# A minibinder interface on a DUF255 domain-containing protein

The starting design was a 67-residue helical minibinder set against a DUF255 domain-containing protein from Campylobacterales.

Target sequence: MKKILILISICTSLIFANSDTNSSFEDALKVAQKEHKIIMIELVKEDCHFCKRMDKEVMSDDNISSALSKDFVVVKFDVNKDKLPLGLKKEMTPTFAFVKESGELFSIIRGAWNREDFSALLRYIKKKSKIKREIKE

Starting binder sequence: EPFDLSELAADPELLALKLRPMLRAARAGFLGDPDNRDYARRYMRELIEFARERMSREDFERTVREA

Folding the sequences together gives this model.
Amino acid sequence: MKKILILISICTSLIFANSDTNSSFEDALKVAQKEHKIIMIELVKEDCHFCKRMDKEVMSDDNISSALSKDFVVVKFDVNKDKLPLGLKKEMTPTFAFVKESGELFSIIRGAWNREDFSALLRYIKKKSKIKREIKE
Amino acid sequence: EPFDLSELAADPELLALKLRPMLRAARAGFLGDPDNRDYARRYMRELIEFARERMSREDFERTVREA
Repeated sequence: MKKILILISICTSLIFANSDTNSSFEDALKVAQKEHKIIMIELVKEDCHFCKRMDKEVMSDDNISSALSKDFVVVKFDVNKDKLPLGLKKEMTPTFAFVKESGELFSIIRGAWNREDFSALLRYIKKKSKIKREIKE
Repeated sequence: EPFDLSELAADPELLALKLRPMLRAARAGFLGDPDNRDYARRYMRELIEFARERMSREDFERTVREA
């Protein structure tokens, strides 16, 4: 029997997730595996002053926001209200935990950072993860 | 209970990278949040002590100076 020609144009469902943040770790892991991204777990709490300041001054920066959207899947957990994934313990807030698409936790970064330092951190994390960009086509 | 710093023992680049923003945050008063203050001070102290023992004096002093 000759090969069956599959005319199913596989809809590469370009599901542009409208949400940059997943509500559960399992969903974030699936997206990261599909898109070959790093998971950034953001540990926060209610009324976290430094979390809010960092959101306002750092996460809203166009360059940082773009880098996060391109190379990361961001998911937030409340250290007082949520069960934390991967055996993570209650930390100071904010804290950032980085997980490879394999599910391997490989870095925990504590505290609030300014824009310049956080940008440098994201570059380091990408290098450490060995995430390779697609080669130019 | 001490912080797990084993990752930093394996990676001097990460150690320098983490030390500088913590020092900047301390100078800027980011560690003033009452809910985080004692935890953050202990973490900073342990990080600085760990770094002093594992970085060359020149690298440590440069990192402190540039923060």

Binder helix 2 lay across target I109, W113 and the helix bearing D117, A120 and Y124. Helix 1 reached target S107 and K128, while helix 3 and the loop before it met target K45, F50, E91, M92 and R110.

All structures were computed, and every statement about binding reflects an assessment of those models rather than a measurement. Each candidate carried one mutation and was compared with the template, the best design up to that point.

## Helix 2 and the central target surface

The candidate carrying K18->Q far outperformed the starting design in predicted binding. Binder K18 had hydrogen-bonded to the target I108 backbone and rested on I109, but its positive charge lay near target R110. Neutral glutamine instead lay against R110 and hydrogen-bonded to its backbone, probably relieving repulsion while keeping a polar anchor. This candidate became the template.

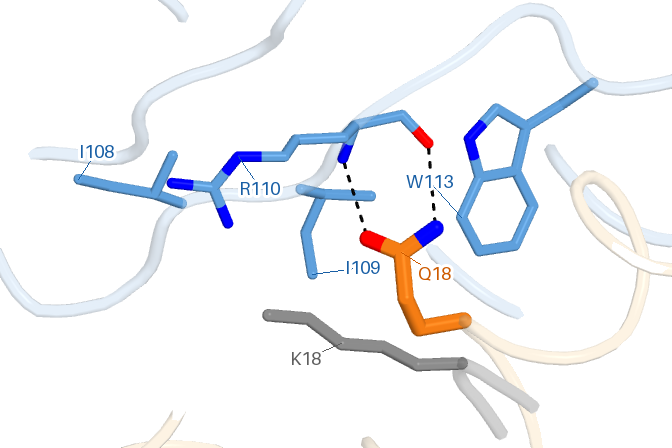
K18->Q near target I108, I109 and R110, with the old side chain in gray, the new one in orange and target residues in blue. Each close-up shows one of several predicted models, with close polar atoms joined by dashes; the text counts only contacts that most of the models share.

L17->I was predicted to be strongly affinity-reducing. This helix 2 leucine had touched target W113 and Y124, whereas isoleucine reached only W113. Since both are hydrophobic and equal in size, shape was the likely cause: isoleucine branches closer to the backbone. L17 was retained.

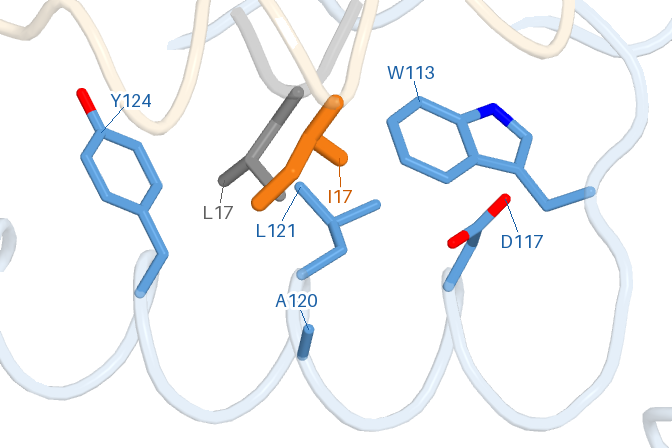
L17->I beside target W113 and Y124.

With L14->V in the binder, predicted affinity held. The shorter side chain kept target Y124 but lost I109. The binder also shifted, losing the Q18 hydrogen bond while its F3 gained contacts with target E91, M92 and R110, which may have compensated. The template was unchanged.

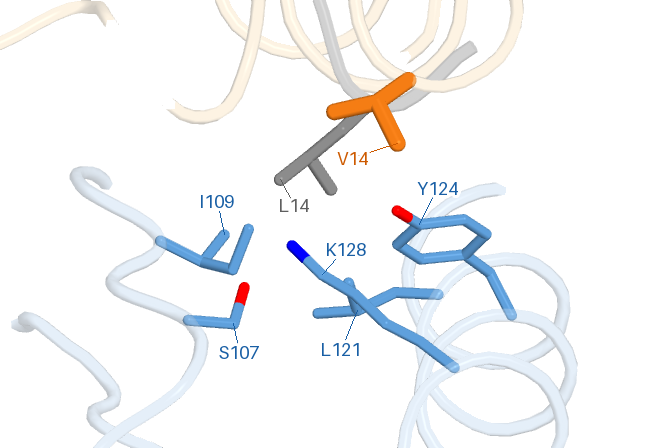
L14->V beside target I109 and Y124.

Q18->R appeared to hurt modelled binding severely. Arginine exchanged glutamine's hydrogen bond to the target R110 backbone for one to I108, and lay against I109 and W113. It also returned a positive charge to the vicinity of R110, which probably outweighed that packing. Q18 stayed.

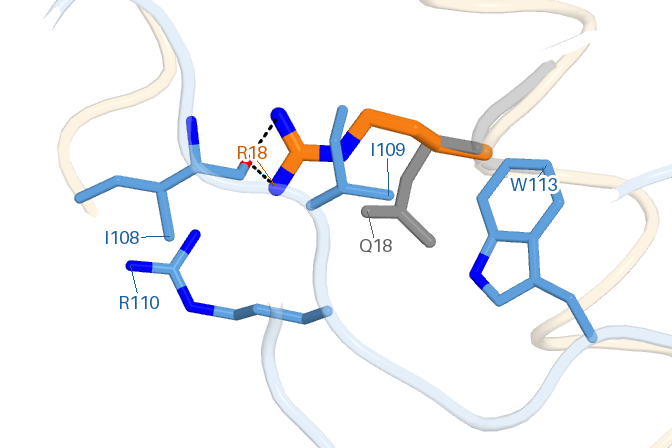
Q18->R among target I108, I109, R110 and W113.

The candidate carrying R20->M underperformed the template in predicted binding. Binder R20 had leaned on target D117 and formed a salt bridge with it, while uncharged methionine only grazed that residue. Losing this pairing plausibly mattered in this template, and the mutation was dropped.

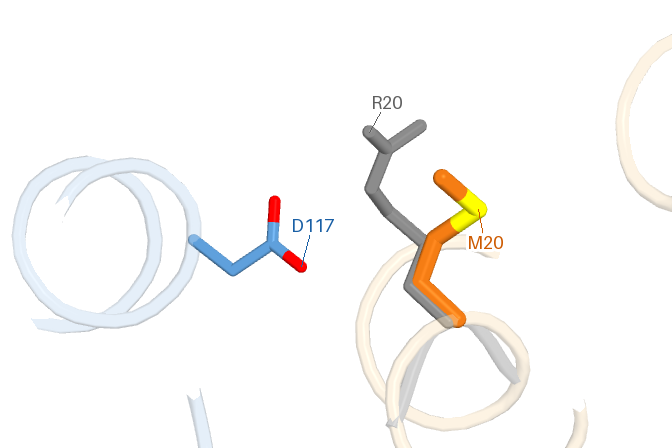
R20->M opposite target D117.

L14->I was predicted to be affinity-enhancing. Like leucine, isoleucine touched both target I109 and Y124, so the contact changes lay elsewhere: binder L17 moved from Y124 to A120, M22 reached target M92, and D11 lost its bonds to Y124 and K128. Branching near the backbone while retaining the reach that valine lacked may have seated the helix better. I14 entered the template.

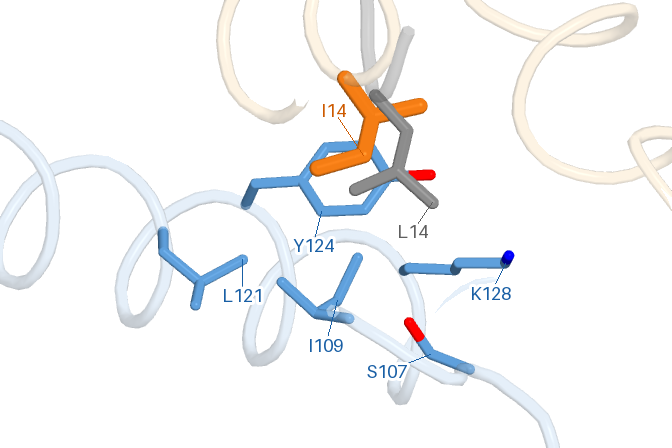
L14->I beside target I109 and Y124.

When P21->G was introduced, predicted affinity rose. The binder's proline had rested on target W113, whereas glycine made only marginal contact with A112, W113 and D117. Binder L17 now reached target L121, and F3 met M92 and R110, although Q18, R20 and M22 lost some packing. Removing the rigid ring may have let helix 2 settle more favorably. G21 was carried forward.

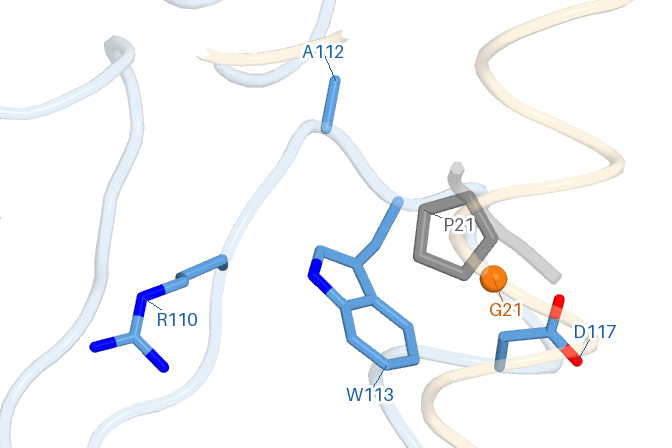
P21->G near target A112, W113 and D117.

## Helix 3 and the N-terminal loop

Y43->N appeared to weaken modelled binding sharply. This helix 3 tyrosine had spanned target M92 and R110, but the small, polar asparagine touched only M92. Binder F3 also lost both residues, and E7 lost its salt bridge to target K128. The aromatic ring probably offered a broad surface for the methionine and arginine side chains and supported nearby packing. Y43 was kept.

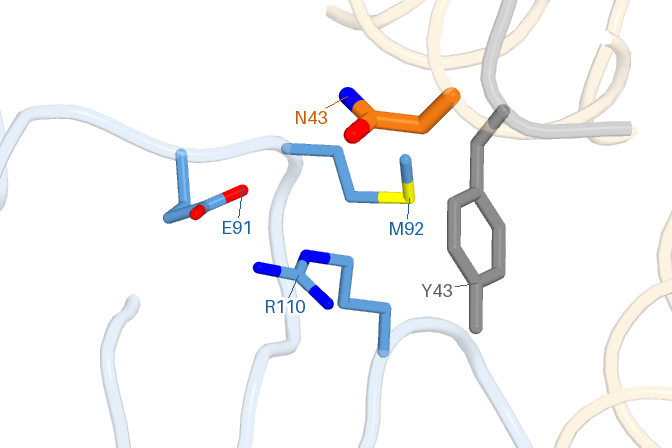
Y43->N beside target M92 and R110.

The candidate carrying F3->I matched the template in predicted binding. Phenylalanine in the binder's N-terminal loop had touched target M92 and R110, whereas isoleucine found no consistent partner. Other contacts were both gained and lost, suggesting that those of F3 were dispensable or readily offset. The mutation was not adopted.

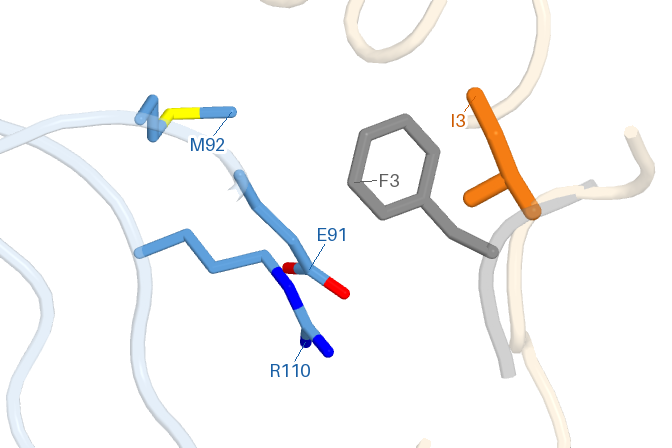
F3->I near target M92 and R110.

Y39->I was predicted to be affinity-neutral. The helix 3 tyrosine had covered target K90, E91 and M92, and isoleucine kept the latter two. The ring and its reach to K90 therefore seemed to add little. The template retained Y39.

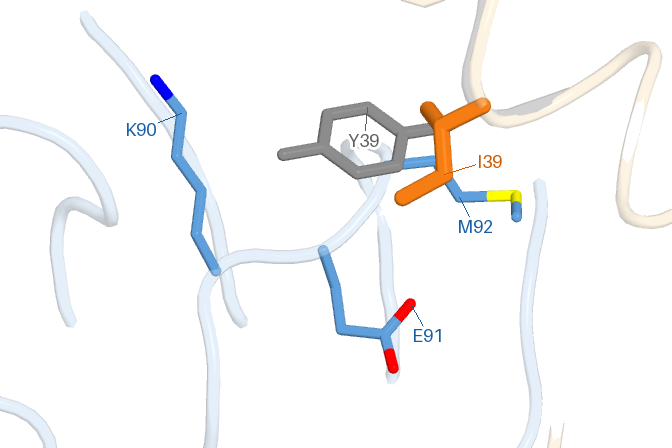
Y39->I against target K90, E91 and M92.

## Contacts along the three helices

With L17->Q in the binder, predicted affinity fell. Leucine had nestled among target W113, A120 and L121, but glutamine only brushed these residues and Y124. A polar amide was presumably a poor match for this hydrophobic patch, and L17 remained.

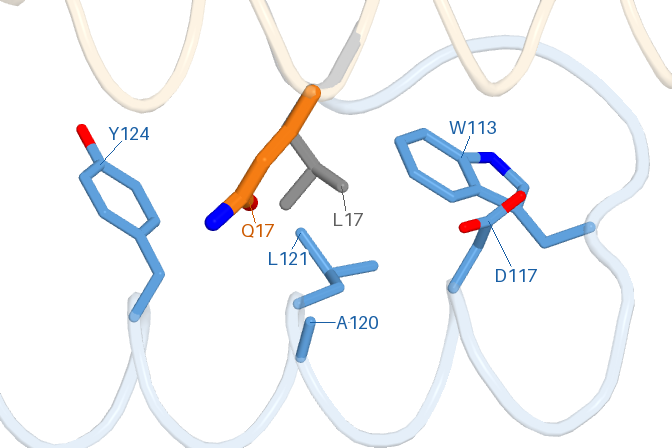
L17->Q facing target W113, A120, L121 and Y124.

E7->K appeared neutral for modelled binding. The helix 1 glutamate had hydrogen-bonded to target S107 and the I108 backbone and formed a salt bridge with K128. Lysine instead hydrogen-bonded to the L105 backbone and lay along L105, F106 and S107. These alternative contacts may explain why reversing the charge was tolerated. E7 was retained.

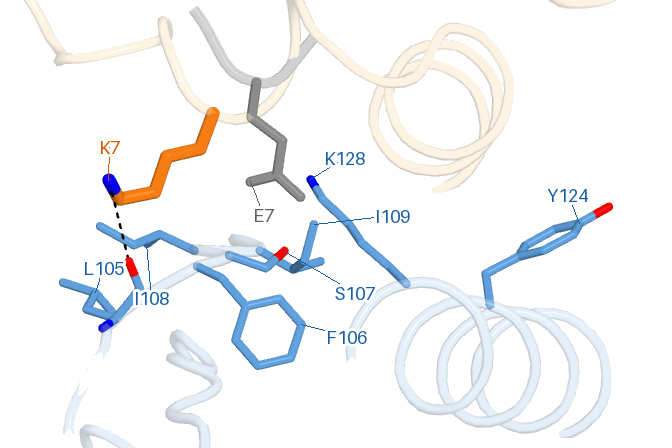
E7->K near target L105, F106, S107, I108 and K128.

The candidate carrying Y39->L performed about as well as the template in predicted binding. Like isoleucine, leucine gave up target K90 but kept E91 and M92, again suggesting that a medium-sized hydrophobic side chain sufficed. The template did not change.

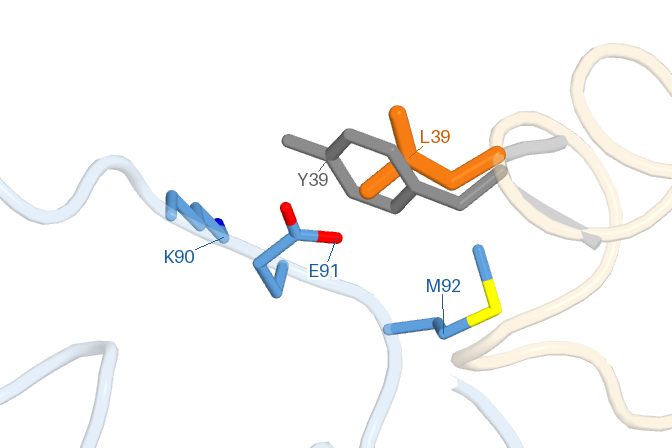
Y39->L against target K90, E91 and M92.

L17->A was predicted to be strongly affinity-reducing. Alanine touched target W113 and D117 but lost leucine's contacts with A120 and L121, and binder I14 lost target I109. A methyl group was probably too small to fill the site. Together with the isoleucine and glutamine candidates, this suggested that size, shape and hydrophobicity all counted, and L17 was kept.

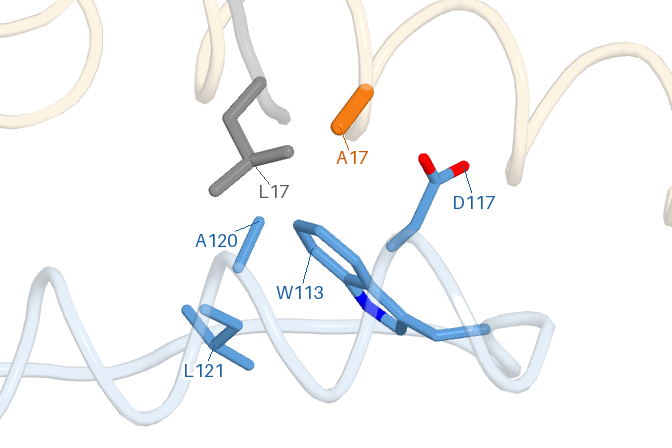
L17->A facing target W113, D117, A120 and L121.

## Helix 2 and the charged target residues

When A28->L was introduced, predicted affinity held. This alanine, late in helix 2, had hydrogen-bonded through its backbone to target R53. Leucine replaced that bond with side-chain packing on R53, apparently an even exchange, and was not carried forward.

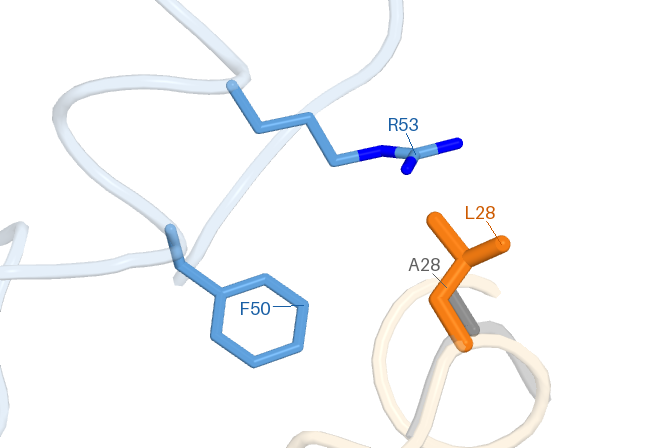
A28->L near target F50 and R53.

R20->M, now made in the template containing I14 and G21, appeared neutral for modelled binding. Methionine again gave up the salt bridge and scarcely met target D117. In this template R20 no longer packed against D117, so it may have had less to lose, and a new salt bridge from binder D11 to target K128 may have offset other losses. R20 stayed.

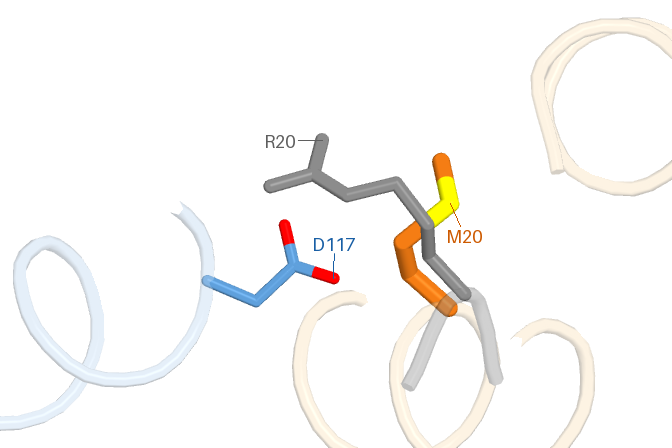
R20->M opposite target D117.

The candidate carrying Q18->R, also made in this later template, fell far short of it in predicted binding. Arginine hydrogen-bonded to the target R110 backbone, as glutamine had, and added a bond to the A112 backbone and contact with W113. However, binder E13, I14 and A28 lost their contacts with target K127, I109 and R53, respectively. A long, positive side chain again seemed poorly accommodated beside R110, and Q18 was retained.

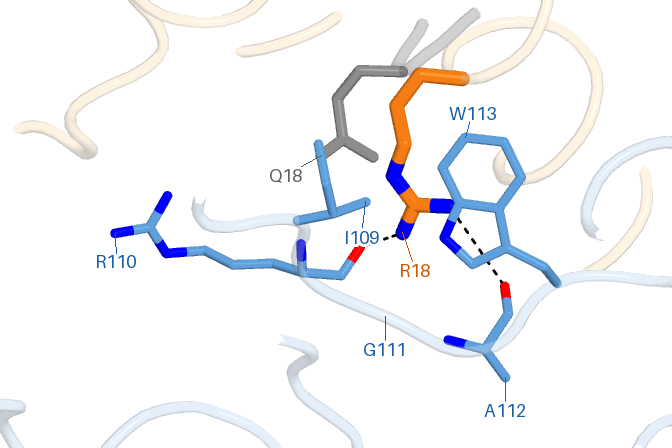
Q18->R among target I109, R110, A112 and W113.

## The complete interface

The best design combined K18->Q, L14->I and P21->G. Its interface was modelled with confidence, and its predicted binding was far better than that of the starting design.

Final binder sequence: EPFDLSELAADPEILALQLRGMLRAARAGFLGDPDNRDYARRYMRELIEFARERMSREDFERTVREA

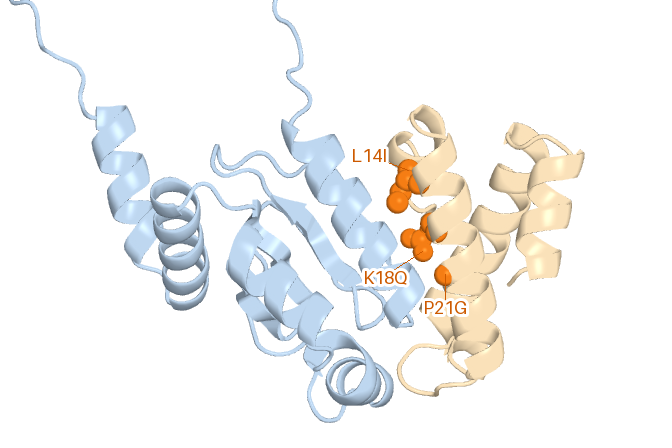
The final complex, with the target in pale blue, the binder in pale orange and the side chains from L14->I, K18->Q and P21->G as orange spheres.

The predictions favored a hydrophobic center on binder helix 2, with leucine at position 17 against target W113, A120 and L121, and isoleucine at 14 against I109 and Y124. They also favored neutral glutamine at 18 for bonding to the target R110 backbone, glycine over proline at 21, and tyrosine at 43 across target M92 and R110. Arginine at 20, paired with target D117, was the safer choice, although its benefit depended on the template. Binder positions 3, 7, 28 and 39 tolerated the substitutions tested. The choices to avoid, according to these models, were a long, positively charged side chain at 18, a small, polar or beta-branched one at 17, and a small polar replacement for the ring at 43.